Side-chain changes in a nanobody against a DUF1579 protein

The target is a DUF1579 domain-containing protein from Chloroflexota, and the sequence used may be a single domain of it.

Target sequence: MSTAEKHAALFAGRWVGETQGYDAPAHIWEITQNGPNLAIDTRWEGESRSMRLHATALADEPAIMLGETKAVLVGAQHFVIRGWDTNDTRGGVGPHYDVVFARPGLAELQSAAMWEAFNAANPLADE

The binder is a nanobody (VHH) of 113 residues, numbered sequentially along its chain rather than by an antibody scheme.

Starting design: QVQLQESGGGLVQPGGSLRLSCAASGTIIEDSVMGWYRQAPGKERELVASIVDEEIKIYAESVEGRFTISRDNVKNTLYLQMNSLKPEDTAMYYCRDNFYDSWGQGTQVTVSS

This is the structural model for those sequences.
Amino acid sequence: MSTAEKHAALFAGRWVGETQGYDAPAHIWEITQNGPNLAIDTRWEGESRSMRLHATALADEPAIMLGETKAVLVGAQHFVIRGWDTNDTRGGVGPHYDVVFARPGLAELQSAAMWEAFNAANPLADE
Amino acid sequence: QVQLQESGGGLVQPGGSLRLSCAASGTIIEDSVMGWYRQAPGKERELVASIVDEEIKIYAESVEGRFTISRDNVKNTLYLQMNSLKPEDTAMYYCRDNFYDSWGQGTQVTVSS
């Protein structure tokens, strides 16, 4: 099993995403692995309509790429996406979002603190 | 400021062992995804091992079964135990804190008969 496949495995399963800085429903993601590739069934909490996204794991770090956007594992139960353009797959230009994903359960309560720590550790150049 | 300092490299015969250390300051490595990388002359830097937590450790195929990543949270130090060393393990080895995207300066490992 390649390192990319091993990294992909860390993202498989269910995740609950909290958008930072916005009052929005949670993202509900179900991630299925096929080798280094991932299929992501995504929906808003409380809604039944879902979409499918695709990602590919990187070999040289525990991260996956959604198009040009990187999702980075920041602990066993959390990953972050910074600057995600959720309209990219639709050919539009829209706002960029920061989202922290947690495994369901207790880890969800820690998403805001995890984002604050990550954001402080990785400041953007423009403040 | 996160600072990482590697040590423990050196010259060793094939089949030998070394333990690399990465002393960290400005971060608590217990909370970070950490890794060891290596770069041989004329090659790209490659992942050797990652530790996500004590239950989840990832190894490159070329080192699996021979190398062990670990950390001592009291000393805030990351380790790489390297056993059954081969000449192809010769490289500069780097410690990385993925949470802070920080790198050490490296320690040279040379495996030569």
């Amino acid at each position: 099993m390649s390192t990319a496949e091993k990294h992909a495995a860390l993202f498989a399963g269910r995740w609950v995403g909290e958008t930072q800085g916005y009052d929005a429903p949670a993202h509900i993601w179900e991630i299925t692995q096929n080798g280094p590739n991932l299929a992501i069934d995504t929906r808003w909490e409380g809604e039944s309509r879902s979409m499918r996204l695709h990602a590919t794991a990187l070999a040289d770090e525990p991260a996956i790429m959604l198009g040009e956007t990187k999702a980075v594992l920041v602990g066993a139960q959390h990953f972050v996406i910074r600057g995600w353009d959720t309209n990219d797959t639709r050919g539009g230009v829209g706002p960029h979002y920061d989202v922290v994903f947690a495994r369901p359960g207790l880890a969800e309560l820690q998403s805001a603190a995890m984002w604050e720590a990550f954001n402080a550790a990785n400041p953007l150049a423009d403040e | 400021q996160v600072q990482l300092q590697e040590s423990g490299g050196g010259l060793v015969q094939p089949g030998g062992s070394l333990r690399l250390s990465c002393a960290a300051s400005g971060t608590i490595i217990e909370d970070s995804v950490m890794g060891w990388y290596r770069q041989a002359p004329g090659k790209e830097r490659e992942l050797v091992a990652s530790i996500v937590d004590e239950e989840i450790k990832i190894y490159a195929e070329s080192v699996e079964g021979r190398f062990t990543i670990s950390r001592d949270n009291v000393k805030n130090t990351l380790y790489l135990q390297m056993n059954s060393l081969k000449p192809e393990d010769t490289a500069m080895y780097y410690c990385r804190d993925n949470f802070y995207d920080s790198w050490g300066q490296g320690t040279q490992v040379t495996v030569s008969s």

The site on the target includes an N-terminal helix bearing Lys6, His7 and Leu10, an acidic loop with Asp60 and Glu61, a strand through Leu73 and Val74, and a C-terminal helix with Ala117, Phe118 and Ala121. The nanobody's CDR2 meets the first helix, its framework the acidic loop, and its CDR3 the last helix, while all three CDRs reach the strand.

Every structure and binding effect described here is computed, not measured. Each trial changes the template, meaning the best design so far, and is compared with it.

Trial 1. The R96Y/D101Y variant, altered in CDR3, has lower predicted affinity than the template. The binder's Arg96 forms a salt bridge with target Glu61, whereas Tyr96 finds no steady partner. Asp101 only grazes target Asn122, and Tyr101 lies against both that residue and Phe118. Removing a positive charge near the acidic loop may outweigh the added packing, though the two changes are not separated. Neither is kept.

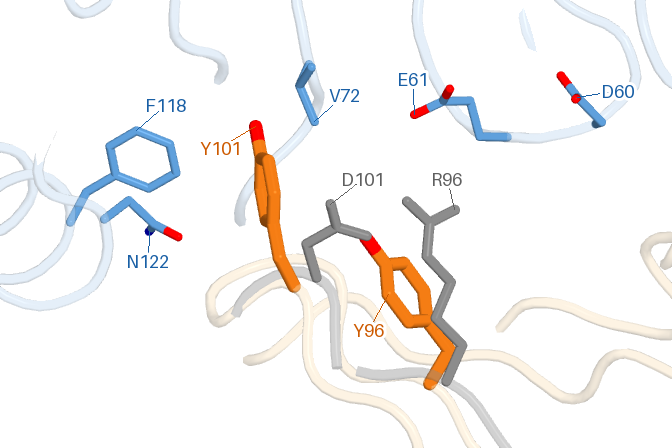
R96Y and D101Y near target Glu61, Phe118 and Asn122, with old side chains gray, new ones orange and target residues blue. The close-ups each come from a single predicted structure, whose polar contacts are dashed; only those that persist from model to model count as bonds in the text.

Trial 2. For I58Y/R96N/F99H, predicted binding deteriorates sharply. In the template, CDR2's Ile58 rests on target Lys6 and His7, Arg96 pairs with target Glu61, and CDR3's Phe99 covers target Val74, Ala117, Phe118 and Ala121. The variant cannot be placed reliably, so its contacts are unknown. Disturbing three parts of the interface together may be too much, and the changes are dropped.

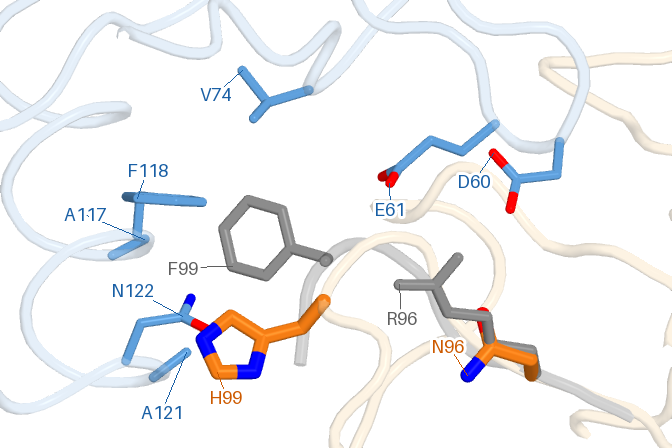
R96N and F99H, laid onto the earlier design's pose, near target Glu61, Val74 and Phe118.

Trial 3. I56F/F99I seems to hurt binding in the model. CDR2's Ile56 leans on target Leu10, but Phe56 makes no lasting contact. Ile99 keeps target Val74 and reaches Met114, while giving up the rest of Phe99's helix contacts and its backbone hydrogen bond to target Asn122. A short, branched side chain may reach less of that helix, although either change could be responsible. The template stays.

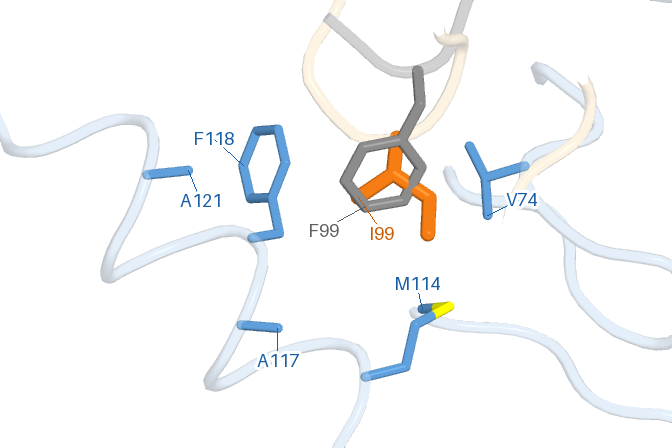
F99I with target Val74, Met114, Ala117, Phe118 and Ala121.

Trial 4. Under S50R/I58P, both in CDR2, the computed affinity moves steeply downward. No dependable pose emerges. The binder's Ser50 lies just within reach of target His7, where a long arginine may not fit. Proline at 58 removes the isoleucine that meets target Lys6 and His7, and could also distort the binder's strand. Both are discarded.

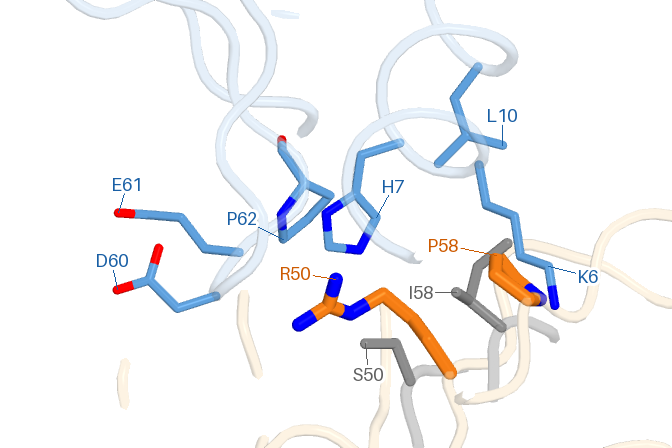
S50R and I58P near target Lys6, His7, Leu10 and the Asp60 to Pro62 loop.

Trial 5. According to the structural model, D101N increases binding to the target. Old and new side chains alike only brush target Asn122, so the contacts do not explain the gain. Asparagine keeps aspartate's size but drops its negative charge, which may suit a target with many acidic residues. D101N enters the template.

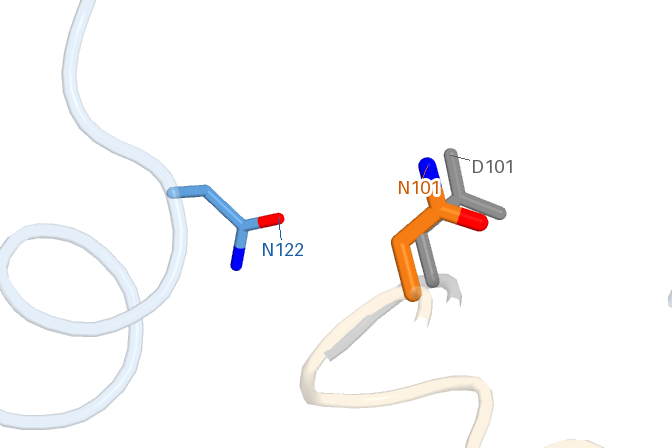
D101N beside target Asn122.

Trial 6. The CDR3 variant Y100L has decreased predicted affinity relative to the template. Tyr100 sits against target Ala121, whereas Leu100 offers only a backbone hydrogen bond to target Asn122. The binder's neighboring Phe99 also lets go of that alanine. New contacts form along the target's strand, but apparently do not make up for the looser hold on the helix end. Tyr100 stays.

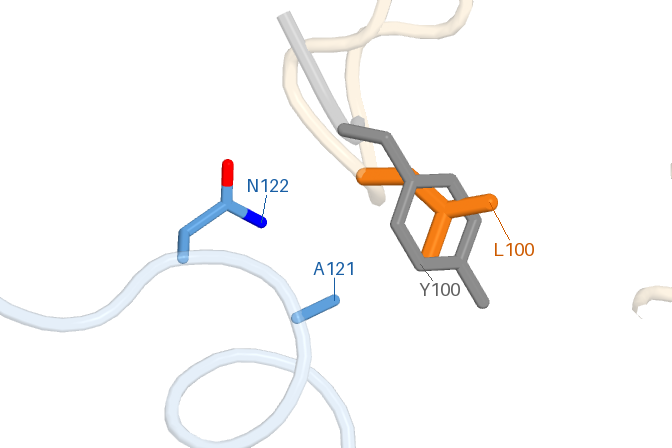
Y100L with target Ala121 and Asn122.

Trial 7. For D31Y/I58Q, binding probably deteriorates a great deal, and the model settles on no trustworthy pose. CDR1's Asp31 has only a glancing contact with target Val74, while Ile58 is seated on the target's N-terminal helix. Trading that nonpolar side chain for a polar amide is a plausible cause, but the bulky Tyr31 may contribute. Neither is carried forward.

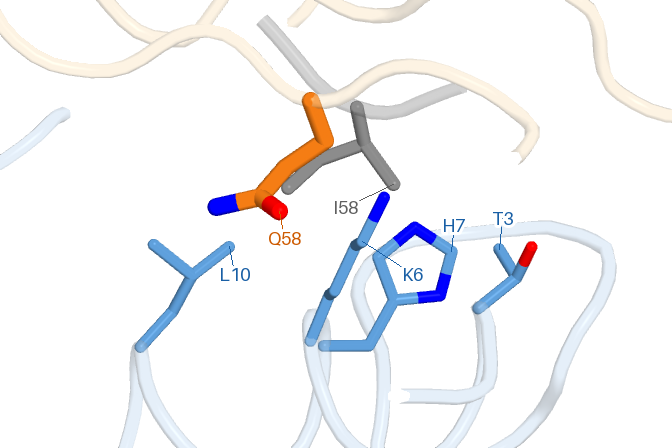
I58Q near target Thr3, Lys6, His7 and Leu10.

Trial 8. V52S, in CDR2, appears to hurt predicted binding. Val52 nestles against target Leu73 and Ala76, while the smaller, polar serine scarcely reaches Ala76. The binder's Asp53 and Glu54 pick up contacts around that alanine, but its Val33 loses target Val74 and its Ile58 loses target His7. This single change suggests that nonpolar bulk at 52 helps seat the surrounding residues. Valine is retained.

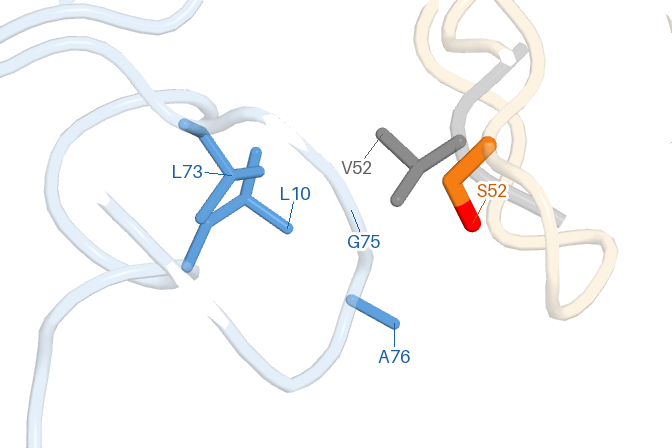
V52S with target Leu10, Leu73, Gly75 and Ala76.

Trial 9. Under V33Q/R96N/Y100W, the expected affinity drops far below the template's. The changes replace CDR1's Val33, which lies on target Val74, remove the charge facing target Glu61, and enlarge the ring beside target Ala121. With no credible pose for the variant, the loss cannot be traced to any one of them. All are dropped.

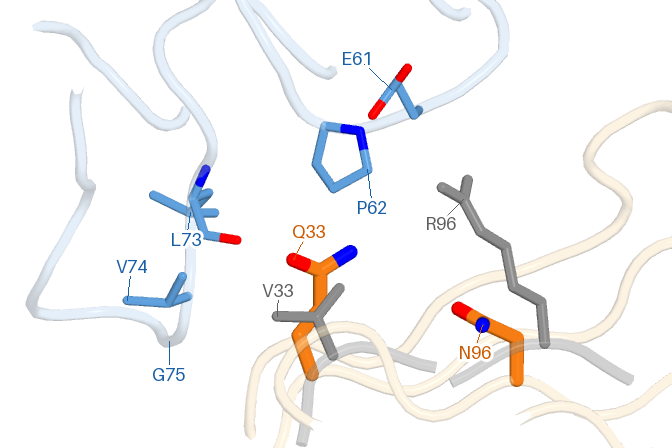
V33Q and R96N near target Glu61, Pro62, Leu73, Val74 and Gly75.

Trial 10. According to the model, the CDR2 pair I56F/Y59H decreases binding. Phe56 touches target Leu10 as Ile56 does, and His59 keeps Tyr59's backbone hydrogen bond to target Lys6. The contacts therefore offer no explanation. I56F also appears in trial 3, which casts some suspicion on it without isolating it. The template is unchanged.

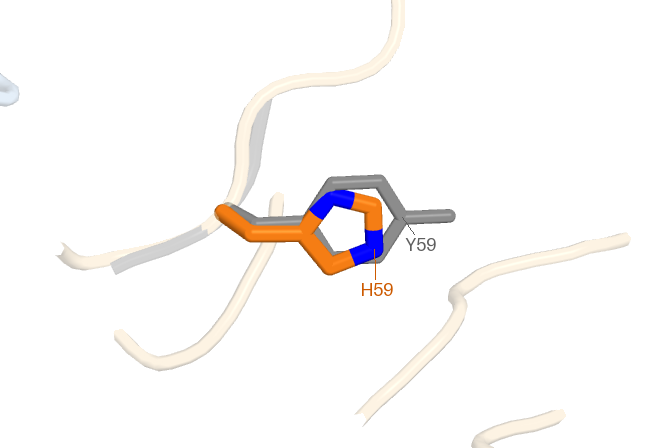
Y59H, with no target residue close enough to be drawn.

Trial 11. The Y59N variant roughly matches the template in predicted affinity. Asn59 makes the same hydrogen bond to target Lys6 as Tyr59. Because the bond comes from the binder's backbone, it can survive a change of side chain, and the aromatic ring seems dispensable. With nothing gained, Tyr59 stays.

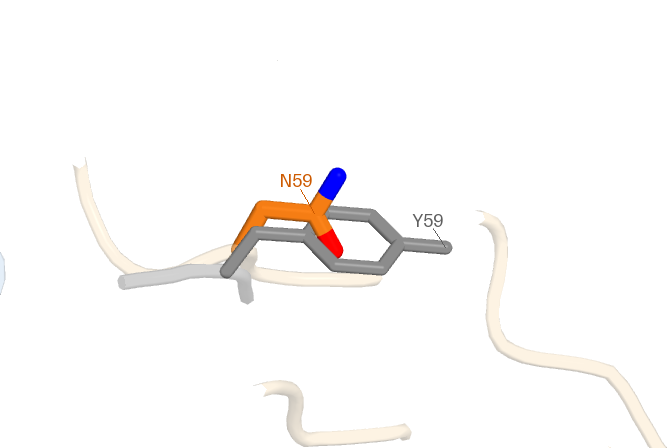
Y59N, with no target residue within drawing range.

Trial 12. For D31L/S50V/F99K, binding to the target probably improves. Leu31 lightly touches target Val74 and Gly75. Val50 settles on target Pro62, which Ser50 only skims. Lys99 covers less than Phe99 but holds target Met114 and Ala117, presumably with its hydrocarbon stem. The binder's Val33 gains target Leu73 and Gly75 and a backbone-to-backbone hydrogen bond with Val74, while hydrogen bonds to target Asp60 and Lys6 disappear. Closer packing on the strand and a more positive binder may both help. All three changes join the template, with the credit shared.

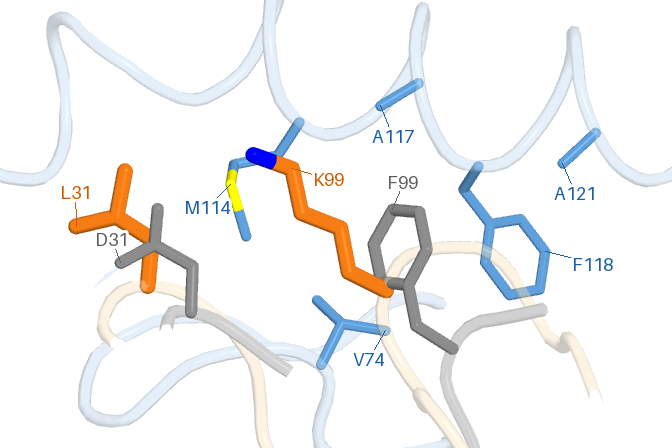
D31L and F99K near target Val74, Met114, Ala117 and Phe118.

Trial 13. V33L/Y59L seems to hurt binding badly in the model. Leu33 keeps Val33's packing on the target's strand and adds target Pro62, but loses the backbone bond to target Val74. Leu59 makes a backbone bond to target Lys6 that the template now lacks. In CDR3, Asn98 loses its hydrogen bond to target Leu73, and Lys99 leaves target Met114 and Ala117. Given the tolerance at 59 in trial 11, the longer Leu33 may be pushing the binder off the strand. Both changes are rejected.

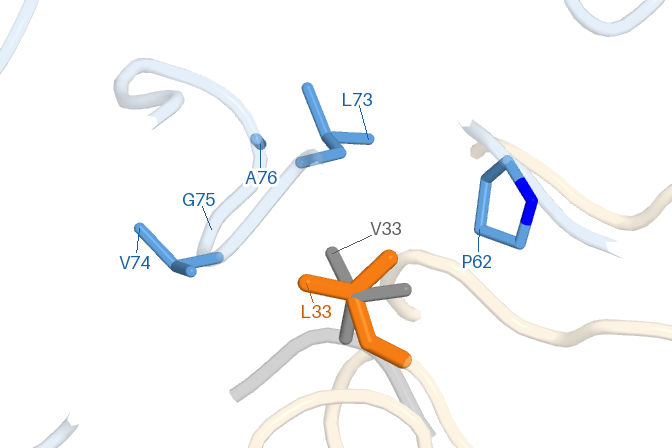
V33L with target Pro62, Leu73, Val74, Gly75 and Ala76.

Trial 14. Under V33Y/I58Q/N101T, the predicted affinity moves sharply downward, and the binder's placement becomes uncertain. Tyrosine puts a large ring where Val33 fits closely against the target's strand. Glutamine replaces Ile58, which now touches target Leu10 as well as Lys6 and His7. Asn101 is only lightly engaged with target Phe118 and Asn122, so the first two changes are the likelier causes. None is kept.

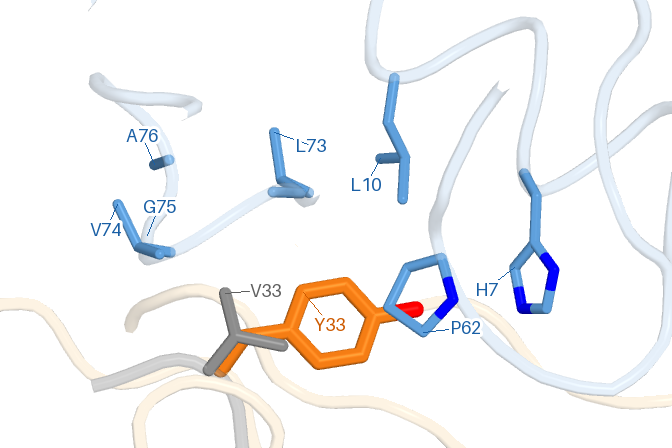
V33Y near target Leu10, Pro62, Leu73, Val74 and Gly75.

Trial 15. According to the structural model, I58V/K99Y decreases binding. Val58, one carbon shorter than isoleucine, still meets target Lys6 and His7 but no longer reaches Leu10. Tyr99 touches target Met114 and Ala117 just as Lys99 does, without the positive charge. Either the lost reach or the lost charge could account for the result. Ile58 and Lys99 remain.

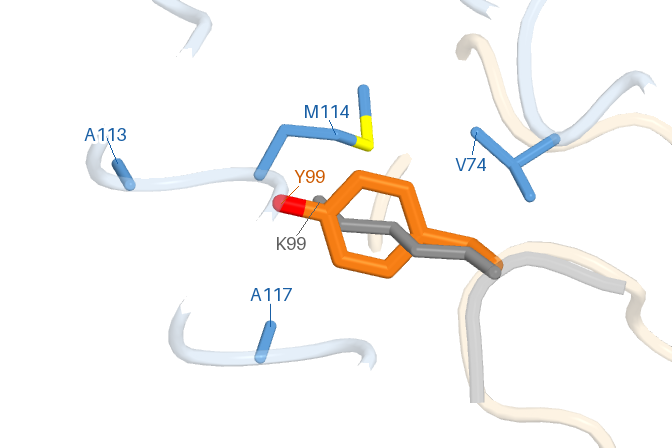
K99Y with target Val74, Ala113, Met114 and Ala117.

Trial 16. The R96K/Y100T variant has increased predicted affinity relative to the template. Lys96 stays positive but has no steady target contact, so the salt bridge to target Glu61 is evidently not essential. Tyr100 rests on target Ala117 in this template, and the compact Thr100 lies on Ala121 instead. The binder's Asn98 gains packing on target Val72 and Val74, perhaps because smaller neighbors let CDR3 approach the strand. Both changes enter the template together.

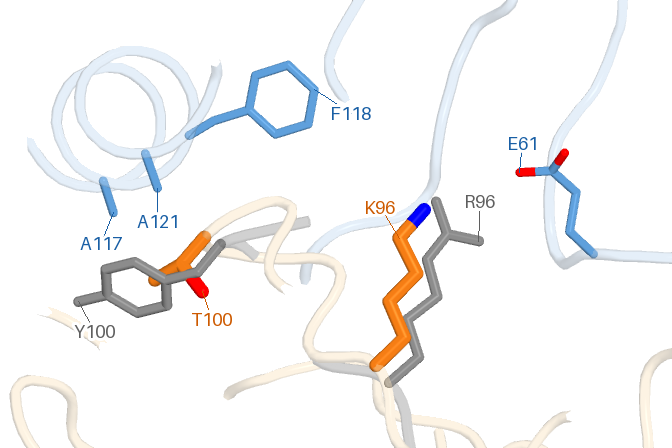
R96K and Y100T near target Glu61, Ala117, Phe118 and Ala121.

Trial 17. For V50W, predicted binding deteriorates greatly. Tryptophan keeps valine's contact with target Pro62 and extends to target Glu61, and the binder's framework Tyr37 regains a hydrogen bond to the backbone of target Asp60. However, CDR3's Asn98 loses target Val74. The large ring may prop the binder away from the strand, so extra contact with the acidic loop need not mean a better fit. Val50 stays.

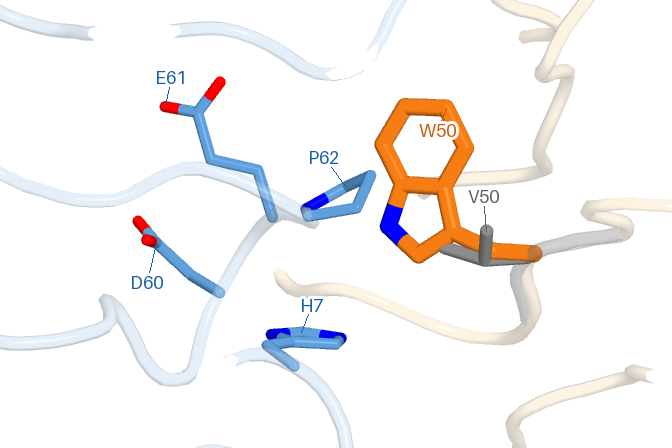
V50W with target His7, Asp60, Glu61 and Pro62.

The best design overall comes from trial 16 and carries D31L/S50V/R96K/F99K/Y100T/D101N. It is predicted to bind far better than the starting design, and its interface is modelled with confidence.

Final design: QVQLQESGGGLVQPGGSLRLSCAASGTIIELSVMGWYRQAPGKERELVAVIVDEEIKIYAESVEGRFTISRDNVKNTLYLQMNSLKPEDTAMYYCKDNKTNSWGQGTQVTVSS

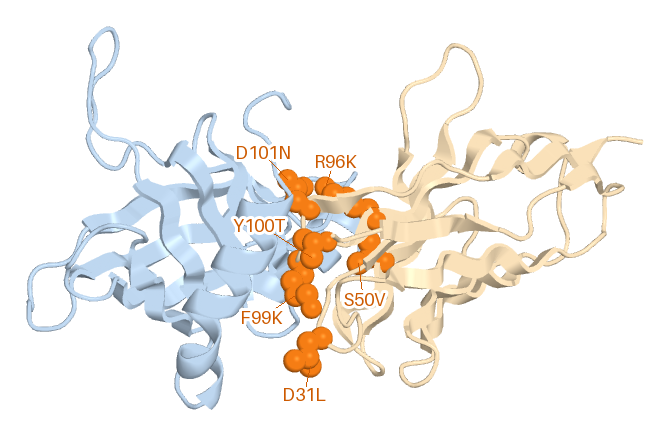
The whole final complex, with the target pale blue, the binder pale orange and side chains that differ from the start as orange spheres.

The predictions favor a binder that fits closely against the target's strand from Val72 to Gly75. The binder's Val33 and Asn98 carry this contact, packing on the strand and hydrogen bonding to its backbone. Around them, modest nonpolar side chains are preferred: Val50 on target Pro62, Val52 on target Leu10, Leu73 and Ala76, Ile56 on target Leu10, and Ile58 on target Lys6, His7 and Leu10. Framework Leu47 rests on target Asp60.

At the target's C-terminal helix, the favored CDR3 has Lys99 against Met114 with a backbone bond to Phe118, a compact Thr100 on Ala121, and a neutral Asn101 against Phe118 and Asn122. Every improvement keeps a positive residue at binder position 96, though a fixed salt bridge is unnecessary. Fewer acidic residues on the binder also seem helpful, and position 59 accepts asparagine in place of tyrosine.

The predictions argue against bulk at binder position 50 and a small polar residue at 52, both tested alone, as is the unfavorable leucine at 100. They also discourage enlarging Val33, replacing Ile58 or putting phenylalanine at 56, although that evidence comes only from combined changes.